Q: What surface of the target does this binder cover?

A: The target is a YubB ferredoxin-like domain-containing protein from Burkholderia. The binder covers a helical stretch with exposed leucines and extends over nearby loops and helices that carry tryptophans along with polar and charged side chains.

Q: Here is the target, possibly one domain of the full protein: MPNWVTNKVSAPSHVIAAIVSSDDGRVDFARIVKFEGEFPWDGIYADAETMAEVVVGTPLSSNPLLDSLEAANRARADIKKLNDESFEQFIQMLRNFRKVGFLHSMDFARAKWGTKWNACDSSADIEAGTAEFDTAWSCPVPIFEALSRKFPEDVITVTYADEDIGSNCGTFRMRNGEEISSEIAPSWRDMTDAERAKWKAFACEVTGRDPKDYEDEEA

And here is the starting design, an 88-residue minibinder: MKLLKAVKISDTKFKIYYIDDDGDEKYYNLELIDGEYVLRYGDTGFRVYKNEFTRKELSMLAVAVENLNNDPDLLEYEIDESDANKYL

Structure prediction before any mutation:
Amino acid sequence: MPNWVTNKVSAPSHVIAAIVSSDDGRVDFARIVKFEGEFPWDGIYADAETMAEVVVGTPLSSNPLLDSLEAANRARADIKKLNDESFEQFIQMLRNFRKVGFLHSMDFARAKWGTKWNACDSSADIEAGTAEFDTAWSCPVPIFEALSRKFPEDVITVTYADEDIGSNCGTFRMRNGEEISSEIAPSWRDMTDAERAKWKAFACEVTGRDPKDYEDEEA
Amino acid sequence: MKLLKAVKISDTKFKIYYIDDDGDEKYYNLELIDGEYVLRYGDTGFRVYKNEFTRKELSMLAVAVENLNNDPDLLEYEIDESDANKYL
Repeated sequence: MPNWVTNKVSAPSHVIAAIVSSDDGRVDFARIVKFEGEFPWDGIYADAETMAEVVVGTPLSSNPLLDSLEAANRARADIKKLNDESFEQFIQMLRNFRKVGFLHSMDFARAKWGTKWNACDSSADIEAGTAEFDTAWSCPVPIFEALSRKFPEDVITVTYADEDIGSNCGTFRMRNGEEISSEIAPSWRDMTDAERAKWKAFACEVTGRDPKDYEDEEA
Repeated sequence: MKLLKAVKISDTKFKIYYIDDDGDEKYYNLELIDGEYVLRYGDTGFRVYKNEFTRKELSMLAVAVENLNNDPDLLEYEIDESDANKYL
């Protein structure tokens, strides 16, 4: 399972309404930026993805260790070893790449939403101008940039916290696709003890967790 | 599996300690050979591939080795979730 990030959004009601689906009242990033390919699977077969990456020439990362592991994995890719379902997924990845430049919806989401899945466990109160939802690993900053550009005179306020309490958390305000203010937790290892206590308390408040469960009792 | 720490043995050799699914402490050997990192199980010597790791674990491993490579005075790096998001 990913680390879940809690996101709390405040904006004028018409801005919140734009990202909420009328069908179920849930937050839906596809209303703002949509994947135009097809990927009717709930998950990815690793051998299918590796084979597709070999065929389309997916660039390696900038990290030497990860590049080495990826290159070794690609070197052993064998199309003859794909079972029927993995083969169908591999073919669809190639169709997607040709059509939209992404192998599947999760690659698209990482690039265009800033998180691999749509909003999870979402709720919204359009009249109050608020929404809350979980995302995998990251606050979906690209979606807020796109939403903000759609309503360039309005301010969007975002508060978020990773379930790894005290890291990957903060608040920012955005107008017309640009950050106008922020307070973001620095890297955990760069914090003083006082800063760690501050950001743990912040994250507990955002996630609704009891700060007593996260007190530093011994170092 | 739970990653524990990375230990620098030399400029080209590392040990990556972990707790396996049975709760036993084990390690991988990681070696830089001709510009390419090769990871192997410490007990069997079989090669370890990307698919043995979650994305979070890969990110944490990458951060650990990066820090050991960038600081000549650092011989060990405790692996925890603080930097898990860097390479996701």

What are the outcomes based on?

A: Every structure and binding outcome here is computed rather than measured. Each step makes a substitution in the binder and is compared with the baseline, the best design up to that point.

Q: What does S82L do in the binder's second helix?

A: Predicted binding is unchanged. Serine only grazes the target's D164 and W188, whereas leucine rests against both. The fuller contact brings no clear benefit, so S82 stays.

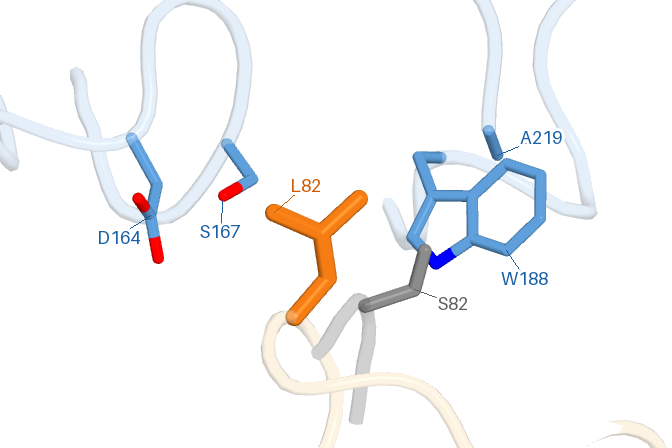
S82L with target residues D164, S167, W188 and A219, showing the old side chain in gray, the new one in orange and the target's residues in blue. In every panel, a dashed line is a polar contact in that particular model; the text counts only contacts that most of the models share.

Q: And L61F, in the first helix?

A: This leaves predicted binding about the same. Leucine makes only glancing contact with the target's L65, and so does the larger aromatic ring. The baseline keeps L61.

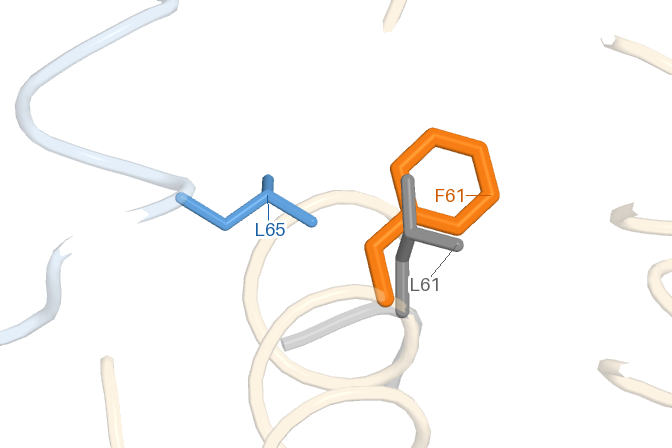
L61F beside target residue L65.

Q: What about Y37L, in the fourth strand?

A: It is predicted to impair binding. Both side chains lie against the target's P64 and L65, and the backbone hydrogen bond to its S68 survives. The binder's A62 even gains a backbone hydrogen bond to target N63. The broad tyrosine ring may cover this patch better, but the contacts do not explain the loss. Y37 is retained.

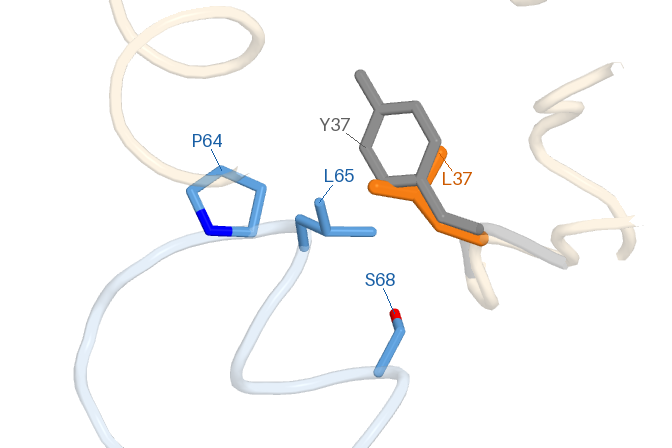
Y37L with target residues P64, L65 and S68.

Q: How does A62T fare in the first helix?

A: Predicted binding holds steady. Threonine meets the target's L66 just as alanine does, while the binder's N51 picks up contact with target A46. The small, branched, polar side chain finds no new partner of its own, and the substitution is not adopted.

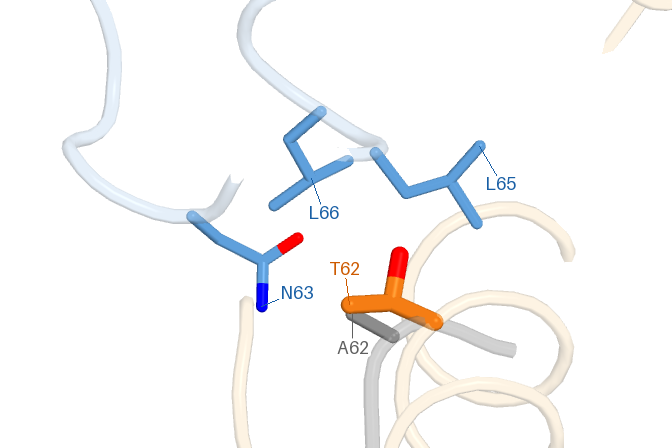
A62T with target residues N63, L65 and L66.

Q: D83R reverses a charge in the second helix. What happens?

A: Predicted binding is essentially unchanged. Aspartate forms a salt bridge with the target's R189. Arginine gives that up, instead hydrogen bonding to target S187 and leaning on W188. The exchange seems to be roughly even, and D83 remains.

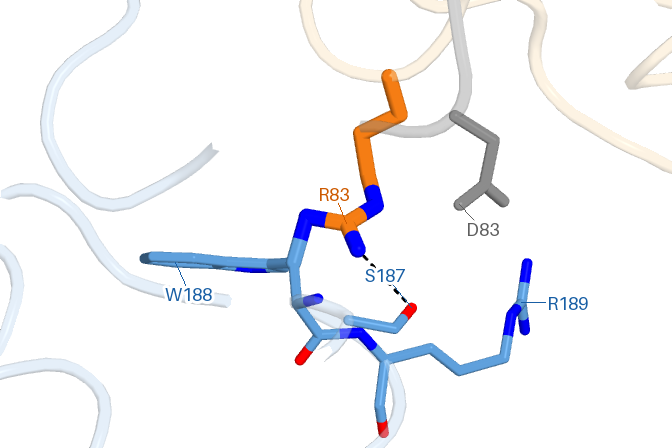
D83R with target residues S187, W188 and R189.

Q: What does L61K do?

A: It makes no clear difference to predicted binding. Lysine, like leucine, merely brushes the target's L65. Since both a ring and a charge are tolerated, position 61 probably sits at the edge of the interface. Leucine stays.

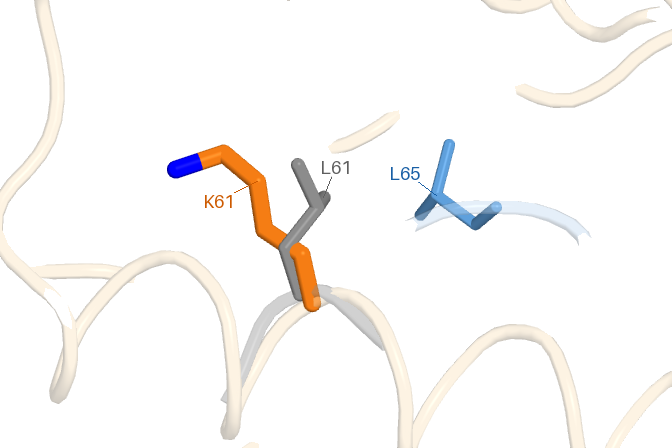
L61K beside target residue L65.

Q: And R55K, in the first helix?

A: Predicted binding stays level. Arginine lies against the target's R110, putting positive charges close together. Lysine has no consistent target contact, and the binder shifts its position. The binder's E78 gains contact and a salt bridge with target R189, while its D83 loses the bridge to that residue and its K56 leaves target W137. Any relief from repulsion may be offset in this rearrangement. The starting design is still the baseline.

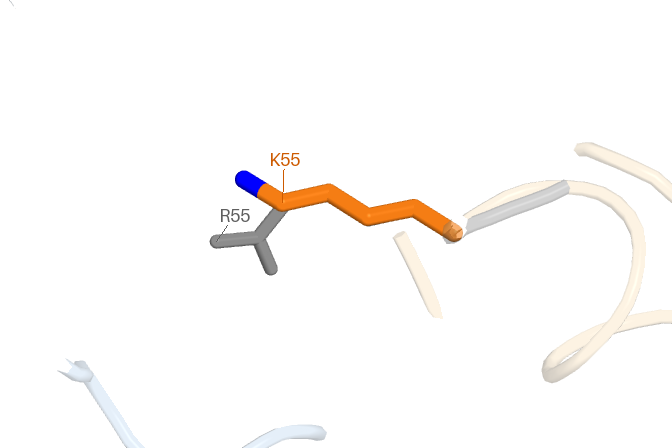
R55K with the old binder laid onto the new pose and no target residue close enough to be drawn.

Q: What comes of N85Y, in the second helix?

A: Predicted binding is improved. Asparagine hydrogen bonds to the backbone of the target's W137, while tyrosine instead settles against N168 in a target loop. The surface buried by the ring plausibly outweighs the lost hydrogen bond. Y85 becomes part of the baseline.

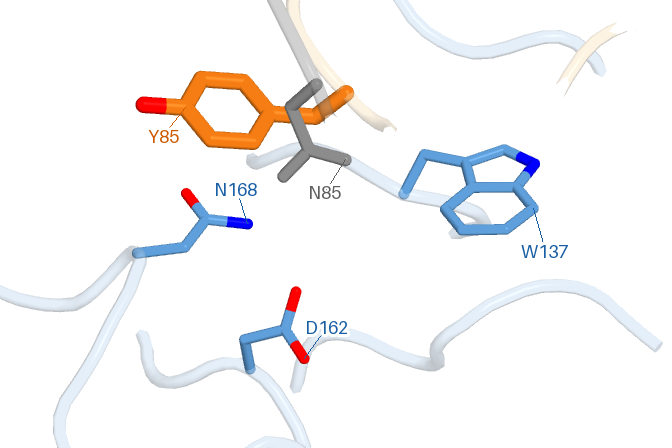
N85Y with target residues W137, D162 and N168.

Q: On that baseline, what does A62L do?

A: It is predicted to improve binding. Alanine reaches only the target's L66, but leucine spans L65 and L66, suggesting that the longer nonpolar side chain fills this hydrophobic patch better. Elsewhere, binder D83 gains a hydrogen bond to target S187, and binder L88 a backbone hydrogen bond to target R110. The binder's E78 loses a backbone hydrogen bond to target R189, and its Y87 leaves L66. L62 is carried forward with Y85.

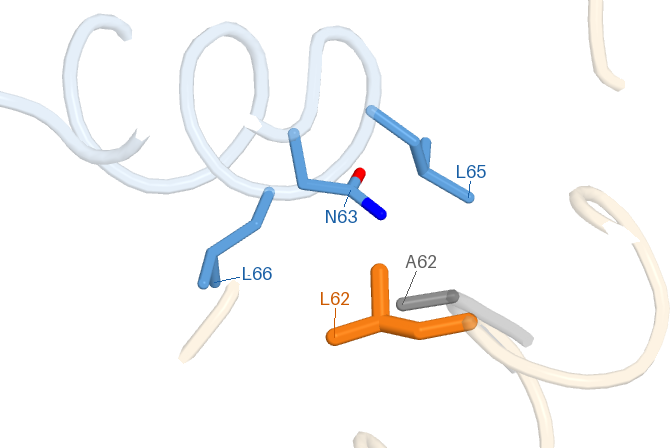
A62L with target residues N63, L65 and L66.

Q: How does the charge reversal R55E turn out?

A: Predicted binding is greatly improved. Where arginine faces a like charge in the target's R110, glutamate forms salt bridges with target R110 and K116 and a hydrogen bond to W137. Lysine leaves R110 without any benefit, so the gain probably comes from creating attraction as well as removing repulsion.

The binder's L61 also closes onto target L65, its D80 forms a salt bridge with target R189, and its E78 regains the backbone hydrogen bond there. The hydrogen bonds that D83 and L88 acquire in the previous step disappear. E55 joins L62 and Y85 in the baseline.

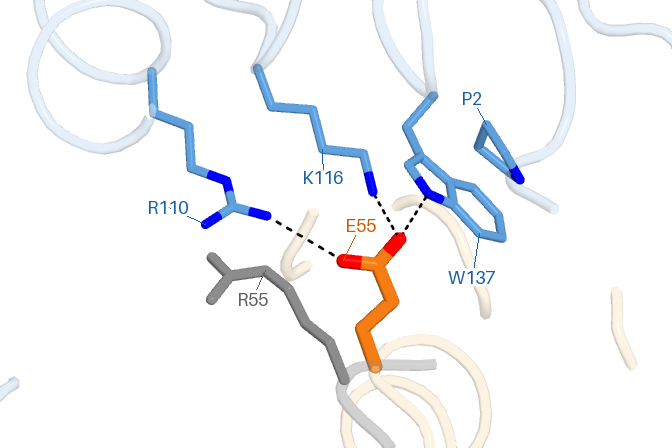
R55E with target residues P2, R110, K116 and W137.

Q: What about L62F?

A: Predicted binding is sharply reduced. Phenylalanine keeps contact with the target's L66 but trades L65 for N63. Although binder L58 gains contact with L66, the binder loses the hydrogen bond from E55 to target W137, the salt bridge from D80 to target R189 and a backbone hydrogen bond between S82 and target S167. The rigid ring may be too bulky here, disturbing the fit further away. The baseline keeps L62.

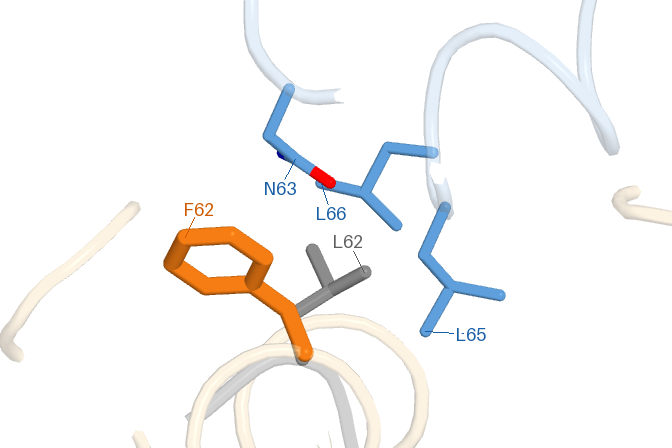
L62F with target residues N63, L65 and L66.

Q: And Y85K?

A: This is predicted to impair binding severely. Lysine still touches the target's N168, but binder E55, S82 and K86 lose their hydrogen bonds with target W137, S167 and S187, respectively. Reaching N168 appears to be insufficient, and a flexible, charged chain may not support the surrounding interface as the ring does. Y85 stays.

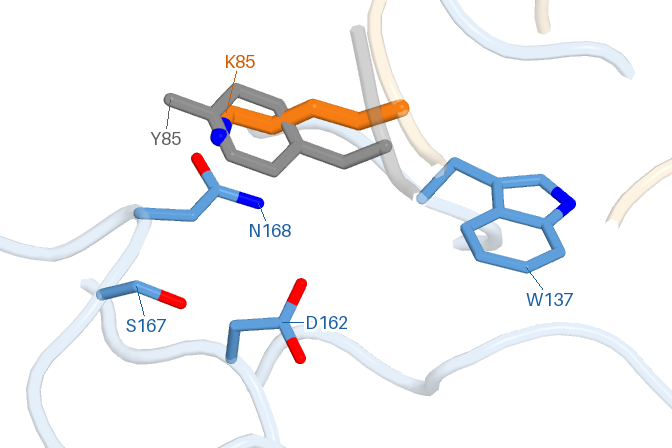
Y85K with target residues W137, D162, S167 and N168.

Q: What does V65I do in the binder's first helix?

A: Predicted binding is unchanged. Valine and isoleucine both sit against the target's L65, and the extra carbon reaches no new partner. V65 is retained.

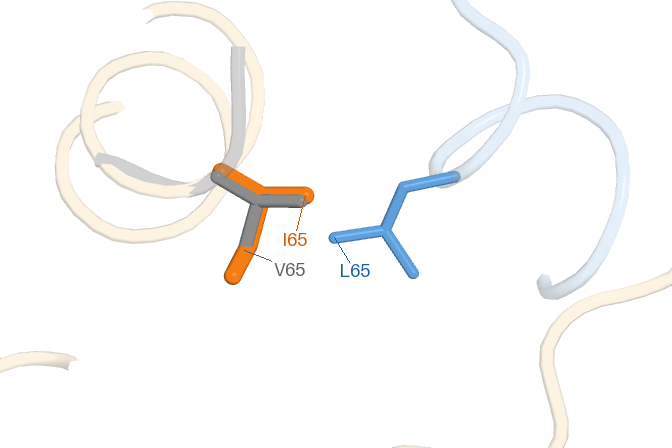
The binder's V65I beside the target's L65.

Q: How does L61M fare?

A: Predicted binding remains about the same. Leucine now rests on the target's L65, whereas methionine only skims L65 and L69. The salt bridge between binder K50 and target E70 is also lost, at no evident cost. Position 61 again looks tolerant, and the baseline stands.

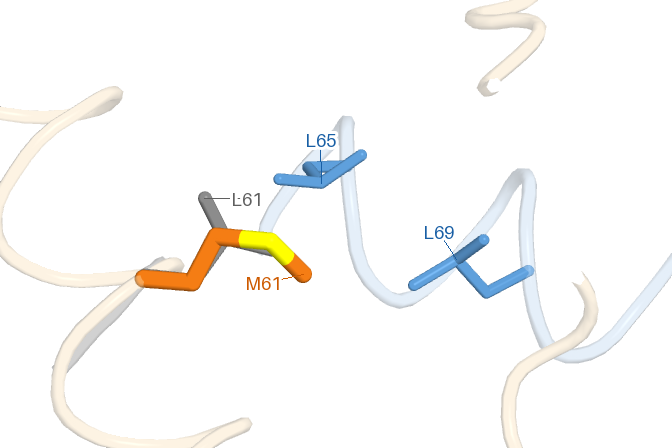
L61M with target residues L65 and L69.

Q: What happens with L62A, which restores the starting residue?

A: Predicted binding is reduced. Alanine holds on to the target's L66 but no longer reaches L65. Binder L58 and Y87 gain contact with L66, binder K50 loses its packing against target L69 and E70, and binder N51 switches its hydrogen bond from target N73 to R76. This step supports the value of leucine even with E55 present, so L62 stays.

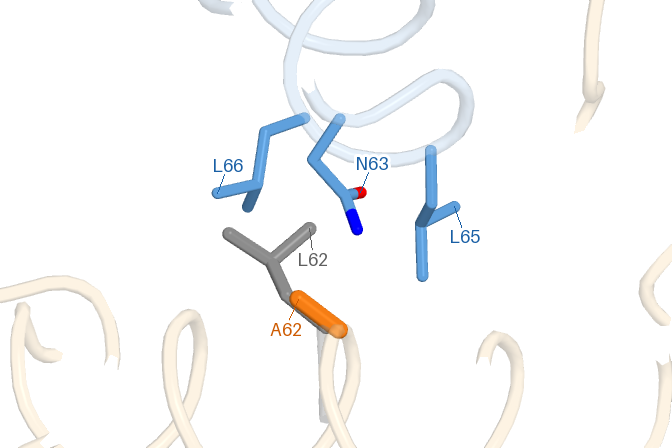
L62A with target residues N63, L65 and L66.

Q: Which design is best overall?

A: It is the one carrying R55E, A62L and N85Y. Its predicted binding is greatly improved over the start, and its interface is modelled with confidence.

Its sequence is: MKLLKAVKISDTKFKIYYIDDDGDEKYYNLELIDGEYVLRYGDTGFRVYKNEFTEKELSMLLVAVENLNNDPDLLEYEIDESDAYKYL

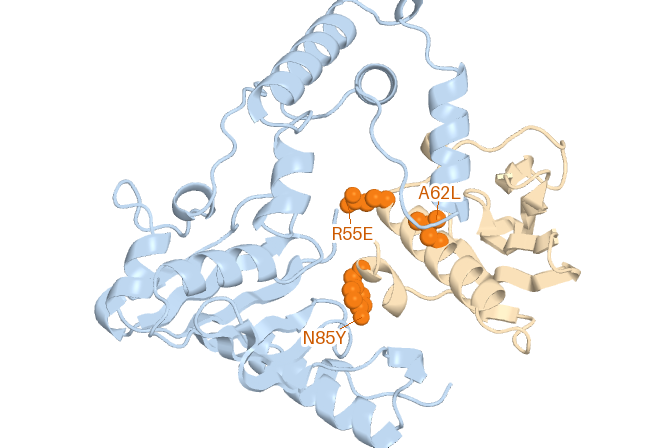
The whole final complex, with the target in pale blue, the binder in pale orange and the side chains that differ from the start as orange spheres.

Q: So what does this target want from a binder?

A: The predictions favor an acidic side chain at binder position 55, where glutamate pairs with the target's R110 and K116. At 62 they favor a medium-sized aliphatic residue, with leucine spanning target L65 and L66. Tyrosine is the preferred residue among those tried at 85, against target N168, and at 37, against target P64 and L65.

They argue against a positive charge at 55, alanine or phenylalanine at 62, lysine at 85 and leucine at 37. The substitutions tried at binder positions 61, 65, 82 and 83 make little difference, so extra bulk alone is not expected to help. What the predictions favor is a well-fitted nonpolar cover for the target's leucine patch, an aromatic ring beside its N168 loop and a negative charge facing R110 and K116.